Tuning an antibody Fv against a bacterial ABM domain

The target is a bacterial ABM domain-containing protein, with this sequence: MSVCRITTLTMKSKKGADDMVQNYVSTAASKFPEAEQLLQIRADDTTVIAISLYEDYAAMERADAQRNQSIDTNNDIESVDKKVGTVELNHS

The starting binder is an antibody Fv: VH: QVQLQQSGPRLVRPSQTLSLTCAISGDSITAGFYSYSWIRQSPSRGLEWLGRTIVAYFRYNDYAVSVKSRITVNPDTSRNQFTLQLNSVTPEDTALYYCARRNDLSIYYVFEYWGQGTLVTVSS VL: QSALTQPASVSGSPGQSITISCTGTSSDIGDLDQVTWYQQHPDKAPKVLLYYVSKRPSGVSSRFSGSKSGNTASLTISGLQAEDQADYHCSSAAAPANVVFGGGTKLTVL

Here is the predicted structure of the unmutated complex.
């Protein structure tokens, strides 16, 4: 069963959000090779949403170490919200 | 206040199935995104994670390789509980068994809530 | 066998500092920051003492500190008190499903 992780990050500053997006865009494909799809969404000056799709829950969890370390070591993050769900429709 | 309360037999004969129950109070087993684990402790092996169930919109179970062929962890959402079944036990399964809860939305893999423990002896 | 190596016992006198080590591999400890320390008093369940190597939950004394160097994580207890006499367990996880523990360390306060 395909799963989706949605991570909403509230950043302390616009610069922090800019830097995070730039780093994610340049590195995410290599850091998360099992992801079937990676989306990063700039919702406003300080809100960044990462959406990722995985084949199953185990594949998503194998990506956790890279993701968790990136979040914990980023001092520009004000808050993190994470949701995980099953993909009921995937249309492209 | 969230509490985990364990129940089950304390003596099991070899080759039988060890069955334990963990009841959750102060929160629904379906609330949030938590995993519910069984962890056992023996003098020779220390603490050993056995397996978990995640009870959310979907259900996911995962087991330690060492017991994977013999273990089942099941939620019972109607009773706000989850269970351990360990088949074909031997005296090496004698241990103090704990249930525990972890917030699986957290980036930290921490067992924050534990049951009181149940000492299970496997002997003929 | 425990996947992580801890000394079986350590001892210290009140007021001293002691350190408990937890050694694994690069895949268990060195490359990860998911080290958790649990304190366990006799006949009690383990209780979170430190997580993510060095972070302290609310209500845990600043006398407890943690660090990591290479494949070894360390718990340091400063200003040792009689109530610190307990078993201490480290754990690490490469993923939420594969939690491994050390063999435990019995701390005796002399």
């Amino acid at each position: 069963m395909s799963v989706c992780r949605i991570t909403t990050l509230t950043m302390k500053s616009k610069k922090g959000a800019d830097d995070m997006v730039q780093n994610y865009v340049s590195t995410a494909a290599s850091k998360f090779p099992e992801a079937e799809q990676l989306l990063q969404i700039r919702a406003d000056d300080t809100t960044v949403i990462a959406i990722s799709l995985y084949e199953d829950y185990a594949a998503m969890e194998r990506a956790d170490a890279q993701r968790n370390q990136s979040i914990d070591t980023n001092n520009d993050i004000e808050s993190v919200d994470k949701k995980v769900g099953t993909v009921e429709l995937n249309h492209s | 206040q969230v509490q985990l309360q364990q129940s089950g037999p304390r003596l099991v004969r070899p080759s039988q199935t060890l069955s334990l129950t963990c009841a959750i109070s102060g929160d629904s087993i379906t609330a949030g995104f938590y995993s519910y684990s069984w962890i056992r402790q023996s003098p020779s092996r220390g603490l050993e994670w056995l397996g978990r169930t995640i009870v959310a919109y979907f259900r996911y179970n995962d087991y330690a390789v060492s017991v994977k062929s013999r273990i089942t962890v099941n939620p019972d959402t109607s009773r706000n509980q989850f269970t351990l079944q360990l088949n074909s036990v031997t005296p090496e399964d004698t241990a103090l068994y704990y249930c525990a809860r972890r917030n699986d939305l957290s980036i930290y893999y921490v067992f924050e809530y534990w049951g009181q423990g149940t000492l299970v002896t496997v002997s003929s | 066998q425990s996947a992580l190596t801890q000394p079986a016992s350590v001892s210290g006198s009140p007021g001293q500092s002691i350190t408990i080590s937890c050694t694994g591999t690069s895949s268990d400890i060195g490359d990860l920051d998911q080290v958790t320390w649990y304190q366990q008093h006799p006949d009690k369940a383990p209780k979170v003492l430190l997580y993510y190597v060095s972070k302290r939950p609310s209500g845990v004394s600043s006398r407890f500190s943690g660090s990591k160097s290479g494949n070894t994580a360390s718990l340091t207890i400063s200003g040792l008190q009689a109530e610190d006499q307990a078993d201490y367990h480290c754990s690490s996880a490469a993923a939420p499903a594969n939690v491994v523990f050390g063999g435990g360390t019995k701390l005796t306060v002399l």

The site has a helical part, spanning target Y57 to D72, and a strand part made of target K82, V84, G85 and T86, with M1 nearby. The helical part carries the acidic E61, D64 and D72, the polar N68 and Q69, and the small A65. Binder residues are marked HC for heavy chain or LC for light chain and are numbered sequentially along each chain. All structures and binding outcomes here are computed, not measured.

Round 1 tries HC R52H in CDR-H2, which should come out level with the running best, at present the starting design. Arginine forms a salt bridge with target E61, which histidine hardly reaches. New contacts appear elsewhere, from HC Y109 and LC L32 to target A65 and from LC P96 to target D64. These may offset the loss, or the bridge may be worth little. Arginine stays.

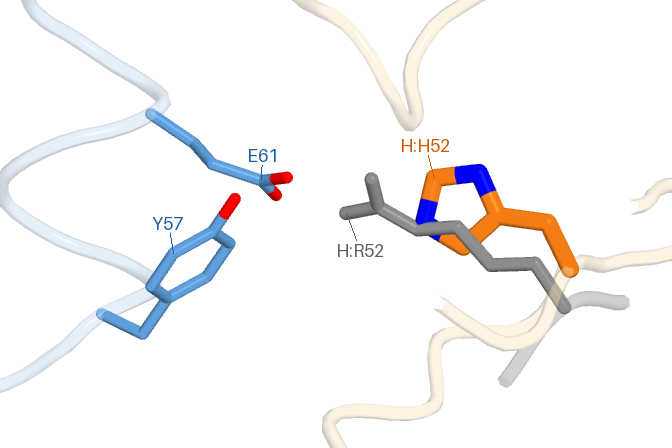
HC R52H is shown near target Y57 and E61, with the old side chain gray, the new one orange and target residues blue. Here and below, any dashes link polar atoms that lie close in one sampled model; a bond that most other predictions lack is treated as absent in the text.

Round 2 makes LC Q34E in CDR-L1, and the predicted strength of binding persists. Glutamine only grazes target N68, whereas glutamate hydrogen-bonds to it. The cost of bringing a negative charge toward an acidic surface may cancel that gain, and the mutation is not kept.

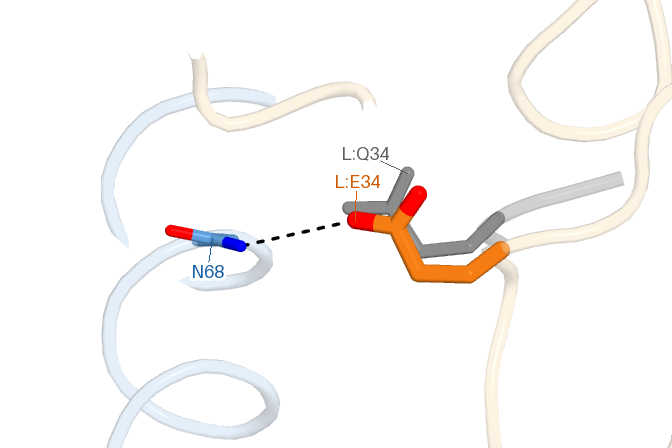
LC Q34E is shown beside target N68.

Round 3, LC L32Y in CDR-L1, amounts to a predicted improvement. Leucine scarcely meets target A65, while tyrosine packs against it. Alanine's small side chain leaves room on a helix surface, and the longer, flat ring probably covers that spot better. LC Y32 joins the running best.

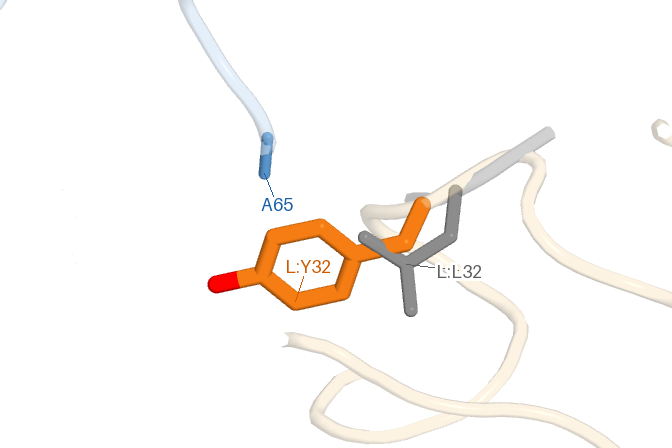
LC L32Y is shown beside target A65.

Given HC Y60N in round 4, the model expects diminished binding. Both side chains at this CDR-H2 position contact target Y57, but their neighbors shift. HC I54 loses target Y57, and HC F58 loses target Y57 and V84, although the binder's own HC Y57 picks up target V84. The ring of HC Y60 may therefore help hold the loop in its packing arrangement, and it is retained.

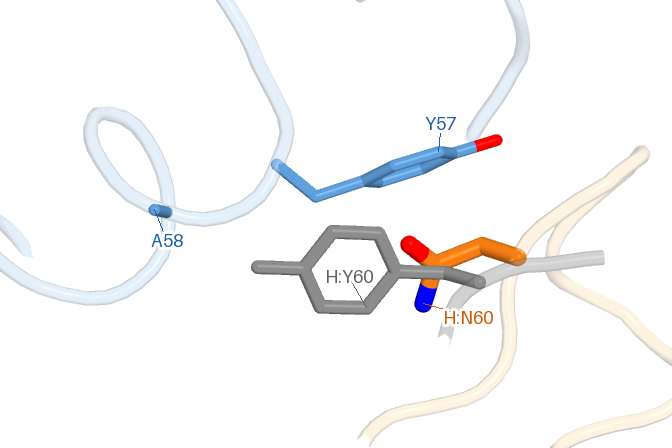
HC Y60N is shown with target Y57 and A58.

Carrying HC F58Y in round 5, the binder is predicted to bind far worse than the running best. This CDR-H2 phenylalanine lies against target Y57, V84, G85 and T86, a largely nonpolar patch. An added hydroxyl might crowd the patch or be buried without a partner, but the variant cannot be placed on the target with confidence, so that explanation is tentative. Phenylalanine stays.

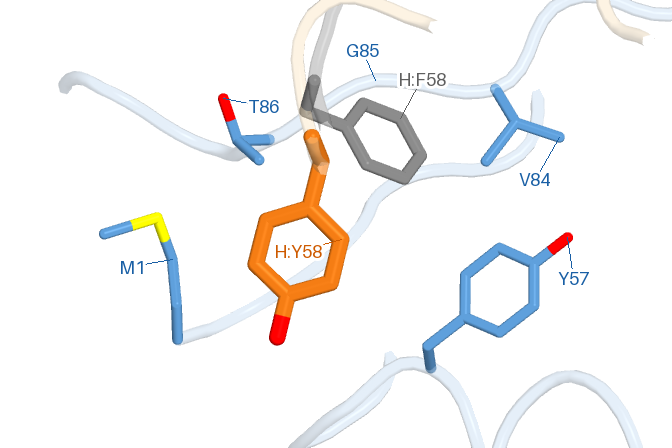
HC F58Y is shown with target M1, Y57, V84, G85 and T86.

Round 6 tests HC F33L in CDR-H1, which is expected to come out ahead of the running best. Phenylalanine touches target Y57 and V84, while leucine keeps only V84. Elsewhere, HC Y109 gains packing against target D64, and HC I107 loses its backbone hydrogen bond to target N68. The smaller side chain may let the loops settle more comfortably, though the contacts do not clearly explain the gain. HC L33 is carried forward.

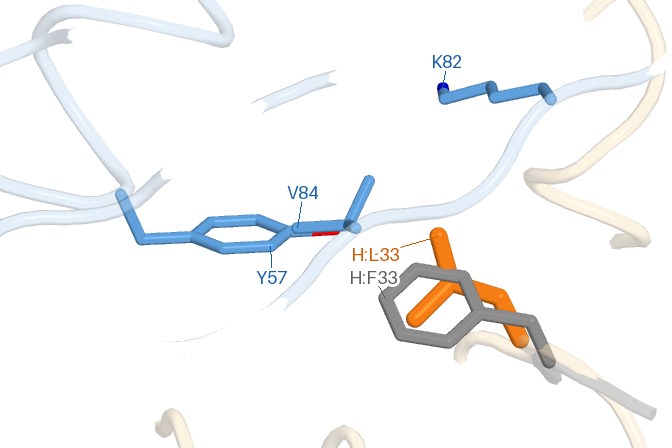
HC F33L is shown with target Y57, K82 and V84.

For round 7's HC F58S variant, the computed strength of binding shrinks sharply. In the running best the ring contacts target M1, Y57, V84 and T86, whereas serine merely brushes T86. HC Y109 also loses its packing against target D64, although the HC I107 backbone bond returns. Together with round 5, this suggests that the patch needs a side chain that is both large and nonpolar. The mutation is dropped.

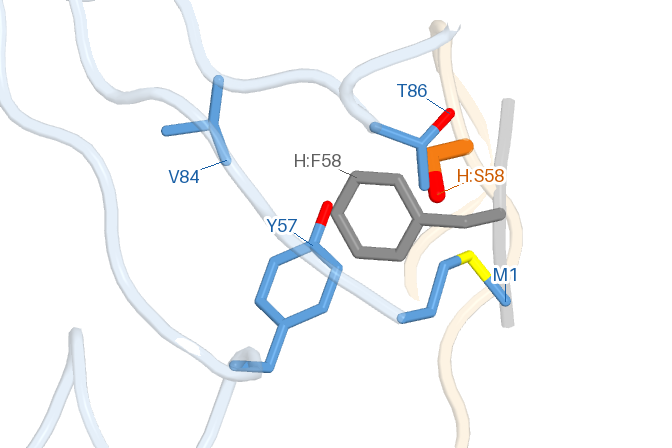
HC F58S is shown with target M1, Y57, V84 and T86.

Round 8, LC A95G in CDR-L3, is a predicted setback. Neither residue makes a lasting contact with the target, and the only contact change is the return of the HC I107 bond to target N68, which does not explain a loss. Glycine may make the loop more flexible and so costlier to order on binding. Alanine stays.

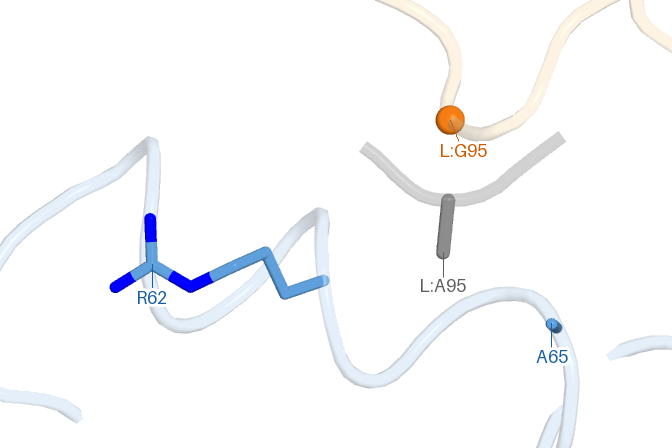
LC A95G is shown with target R62 and A65.

Given LC A93F in round 9, the model expects greatly improved binding. Alanine at this CDR-L3 position has no stable hold on the target, but phenylalanine reaches target E61 and D64. Acidic residues have nonpolar carbons behind their charged tips, and the ring plausibly fills a gap against them. In addition, HC I107 regains its bond to target N68, HC Y109 hydrogen-bonds to target K82, and LC Y32 extends to target Q66, suggesting a closer fit overall. LC F93 enters the running best.

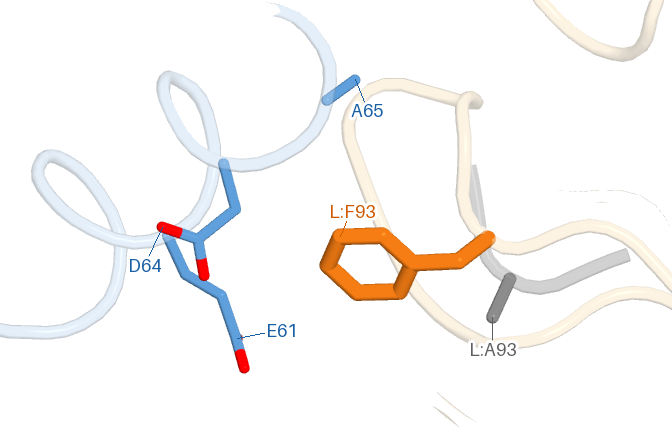
LC A93F is shown with target E61, D64 and A65.

Carrying LC Y32P in round 10, the binder is modelled as binding far worse than the running best. Tyrosine by now lies across target A65, Q66 and Q69, and proline keeps none of this. Its neighbor LC D33 also loses packing and a backbone hydrogen bond to target Q69, so proline may distort the loop as well as remove the aromatic surface. HC D104 gains a hydrogen bond to target Y57 and HC Y109 trades target K82 for N68, evidently without making up the loss. Tyrosine stays.

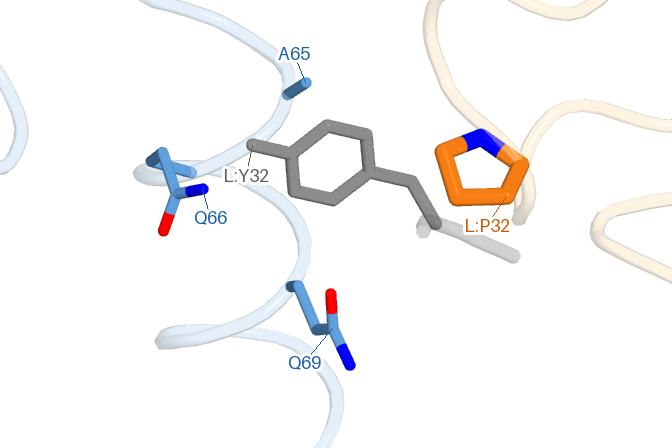
LC Y32P is shown with target A65, Q66 and Q69.

Round 11 tests LC F93V, which is expected to fall far behind the running best. Valine gives up the ring's contacts with target E61 and D64. Although LC P96 now meets target E61, the salt bridge from HC R102 to that residue disappears, as do LC D33's packing and backbone bond to target Q69. Like alanine, valine seems too short, so being nonpolar is probably not enough here. Phenylalanine is retained.

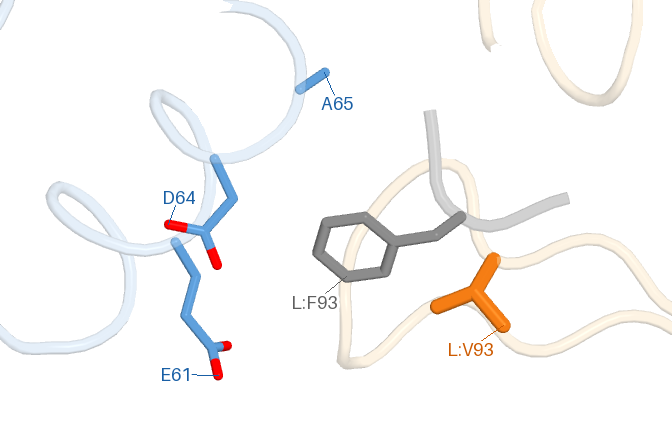
LC F93V is shown with target E61, D64 and A65.

For round 12's HC Y57I variant, predicted binding holds about steady. Tyrosine and isoleucine both just skim target T86. This CDR-H2 position appears to lie at the rim of the interface, despite being next to HC F58. The running best is unchanged.

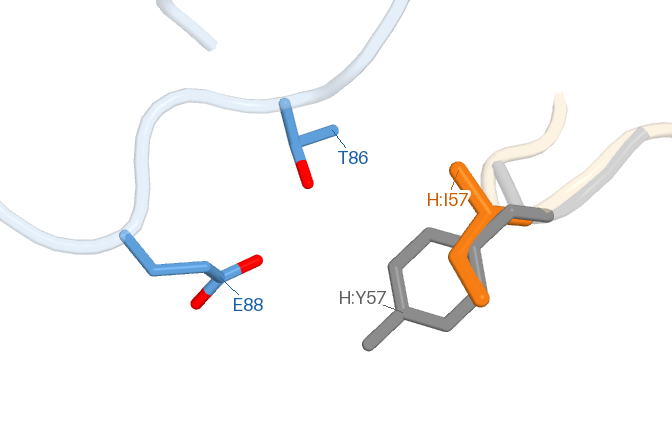
HC Y57I is shown with target T86 and E88.

Round 13, HC Y109Q in CDR-H3, is a large predicted setback. Tyrosine rests against target D64 and hydrogen-bonds to both D64 and K82, while glutamine makes only glancing contact with target D64 and N68. Glutamine can form hydrogen bonds too, but it probably lacks the reach and rigidity with which the ring positions its hydroxyl. Tyrosine stays.

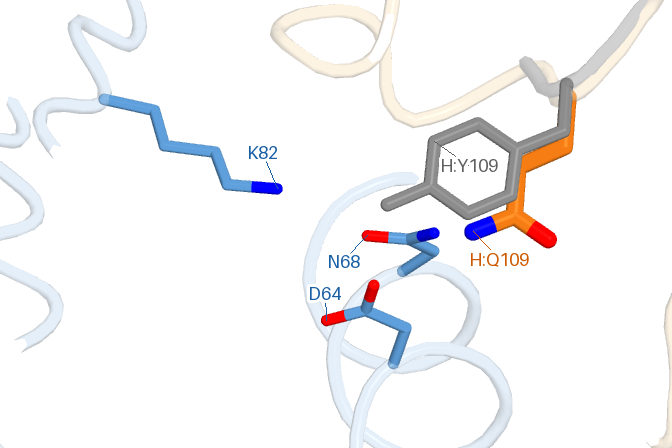
HC Y109Q is shown with target D64, N68 and K82.

Given HC Y109S in round 14, the model expects greatly diminished binding. Serine keeps a hydroxyl but none of tyrosine's contacts with target D64 and K82, and LC F93 also loses its packing against target E61. A polar group apparently helps here only if it is held far enough out. The mutation is set aside.

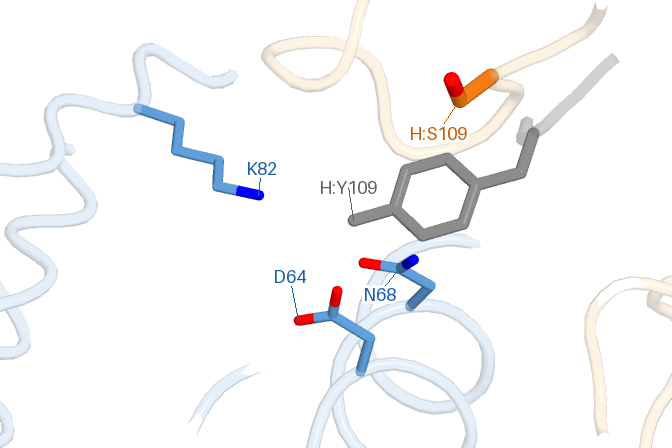
HC Y109S is shown with target D64, N68 and K82.

Carrying LC Q34L in round 15, the binder is predicted to bind far worse than the running best. Both residues pack against target A65. The other changes even look favorable: HC D104 gains a hydrogen bond to target Y57, and HC D62 no longer sits close to the like-charged target E61. The contacts thus leave the loss unexplained. Since glutamate is tolerated in round 2, albeit in an earlier design, the position may need glutamine's shape or polarity. Glutamine stays.

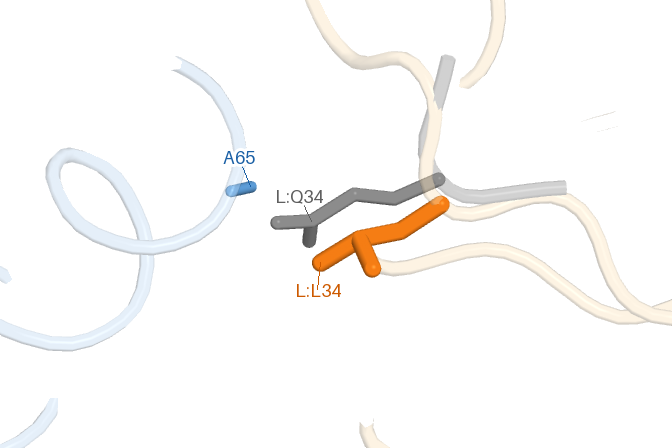
LC Q34L is shown beside target A65, with the old binder laid onto the new pose.

The best design of the series combines HC F33L with LC L32Y/A93F. It is predicted to bind far better than the start, and its interface is modelled with confidence. Its sequence is: VH: QVQLQQSGPRLVRPSQTLSLTCAISGDSITAGLYSYSWIRQSPSRGLEWLGRTIVAYFRYNDYAVSVKSRITVNPDTSRNQFTLQLNSVTPEDTALYYCARRNDLSIYYVFEYWGQGTLVTVSS VL: QSALTQPASVSGSPGQSITISCTGTSSDIGDYDQVTWYQQHPDKAPKVLLYYVSKRPSGVSSRFSGSKSGNTASLTISGLQAEDQADYHCSSFAAPANVVFGGGTKLTVL

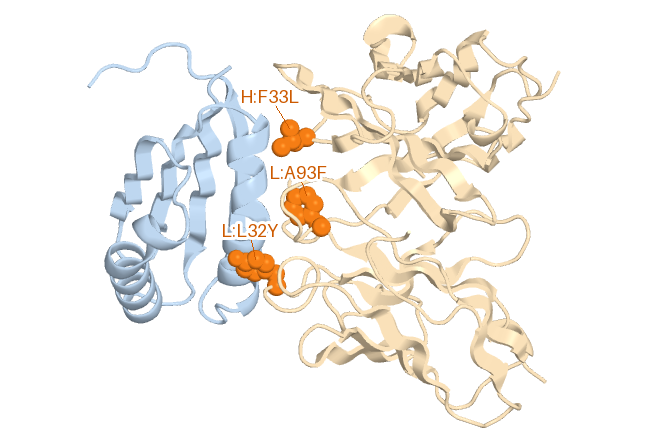
The whole final complex is shown with the target pale blue, the binder pale orange and the side chains that differ from the start as orange spheres.

Against this target, the predictions favor aromatic rings that reach the helical surface: phenylalanine at LC 93 against target E61 and D64, tyrosine at LC 32 over target A65, Q66 and Q69, and tyrosine at HC 109 linking target D64 and K82. On the patch around target Y57, V84 and T86, they favor phenylalanine at HC 58, supported by tyrosine at HC 60, with leucine preferred to phenylalanine at HC 33. HC I107, HC Y108, LC Y52 and LC K55 gather around target D72, but no round tests their importance.

The predictions weigh against shortening the side chains at LC 32, LC 93, HC 58, HC 60 or HC 109, and against tyrosine at HC 58, glycine at LC 95 and leucine at LC 34. They tolerate histidine at HC 52, isoleucine at HC 57 and glutamate at LC 34. Overall, they reward side chains that fit the target's surface more consistently than they reward any single added hydrogen bond or retained salt bridge.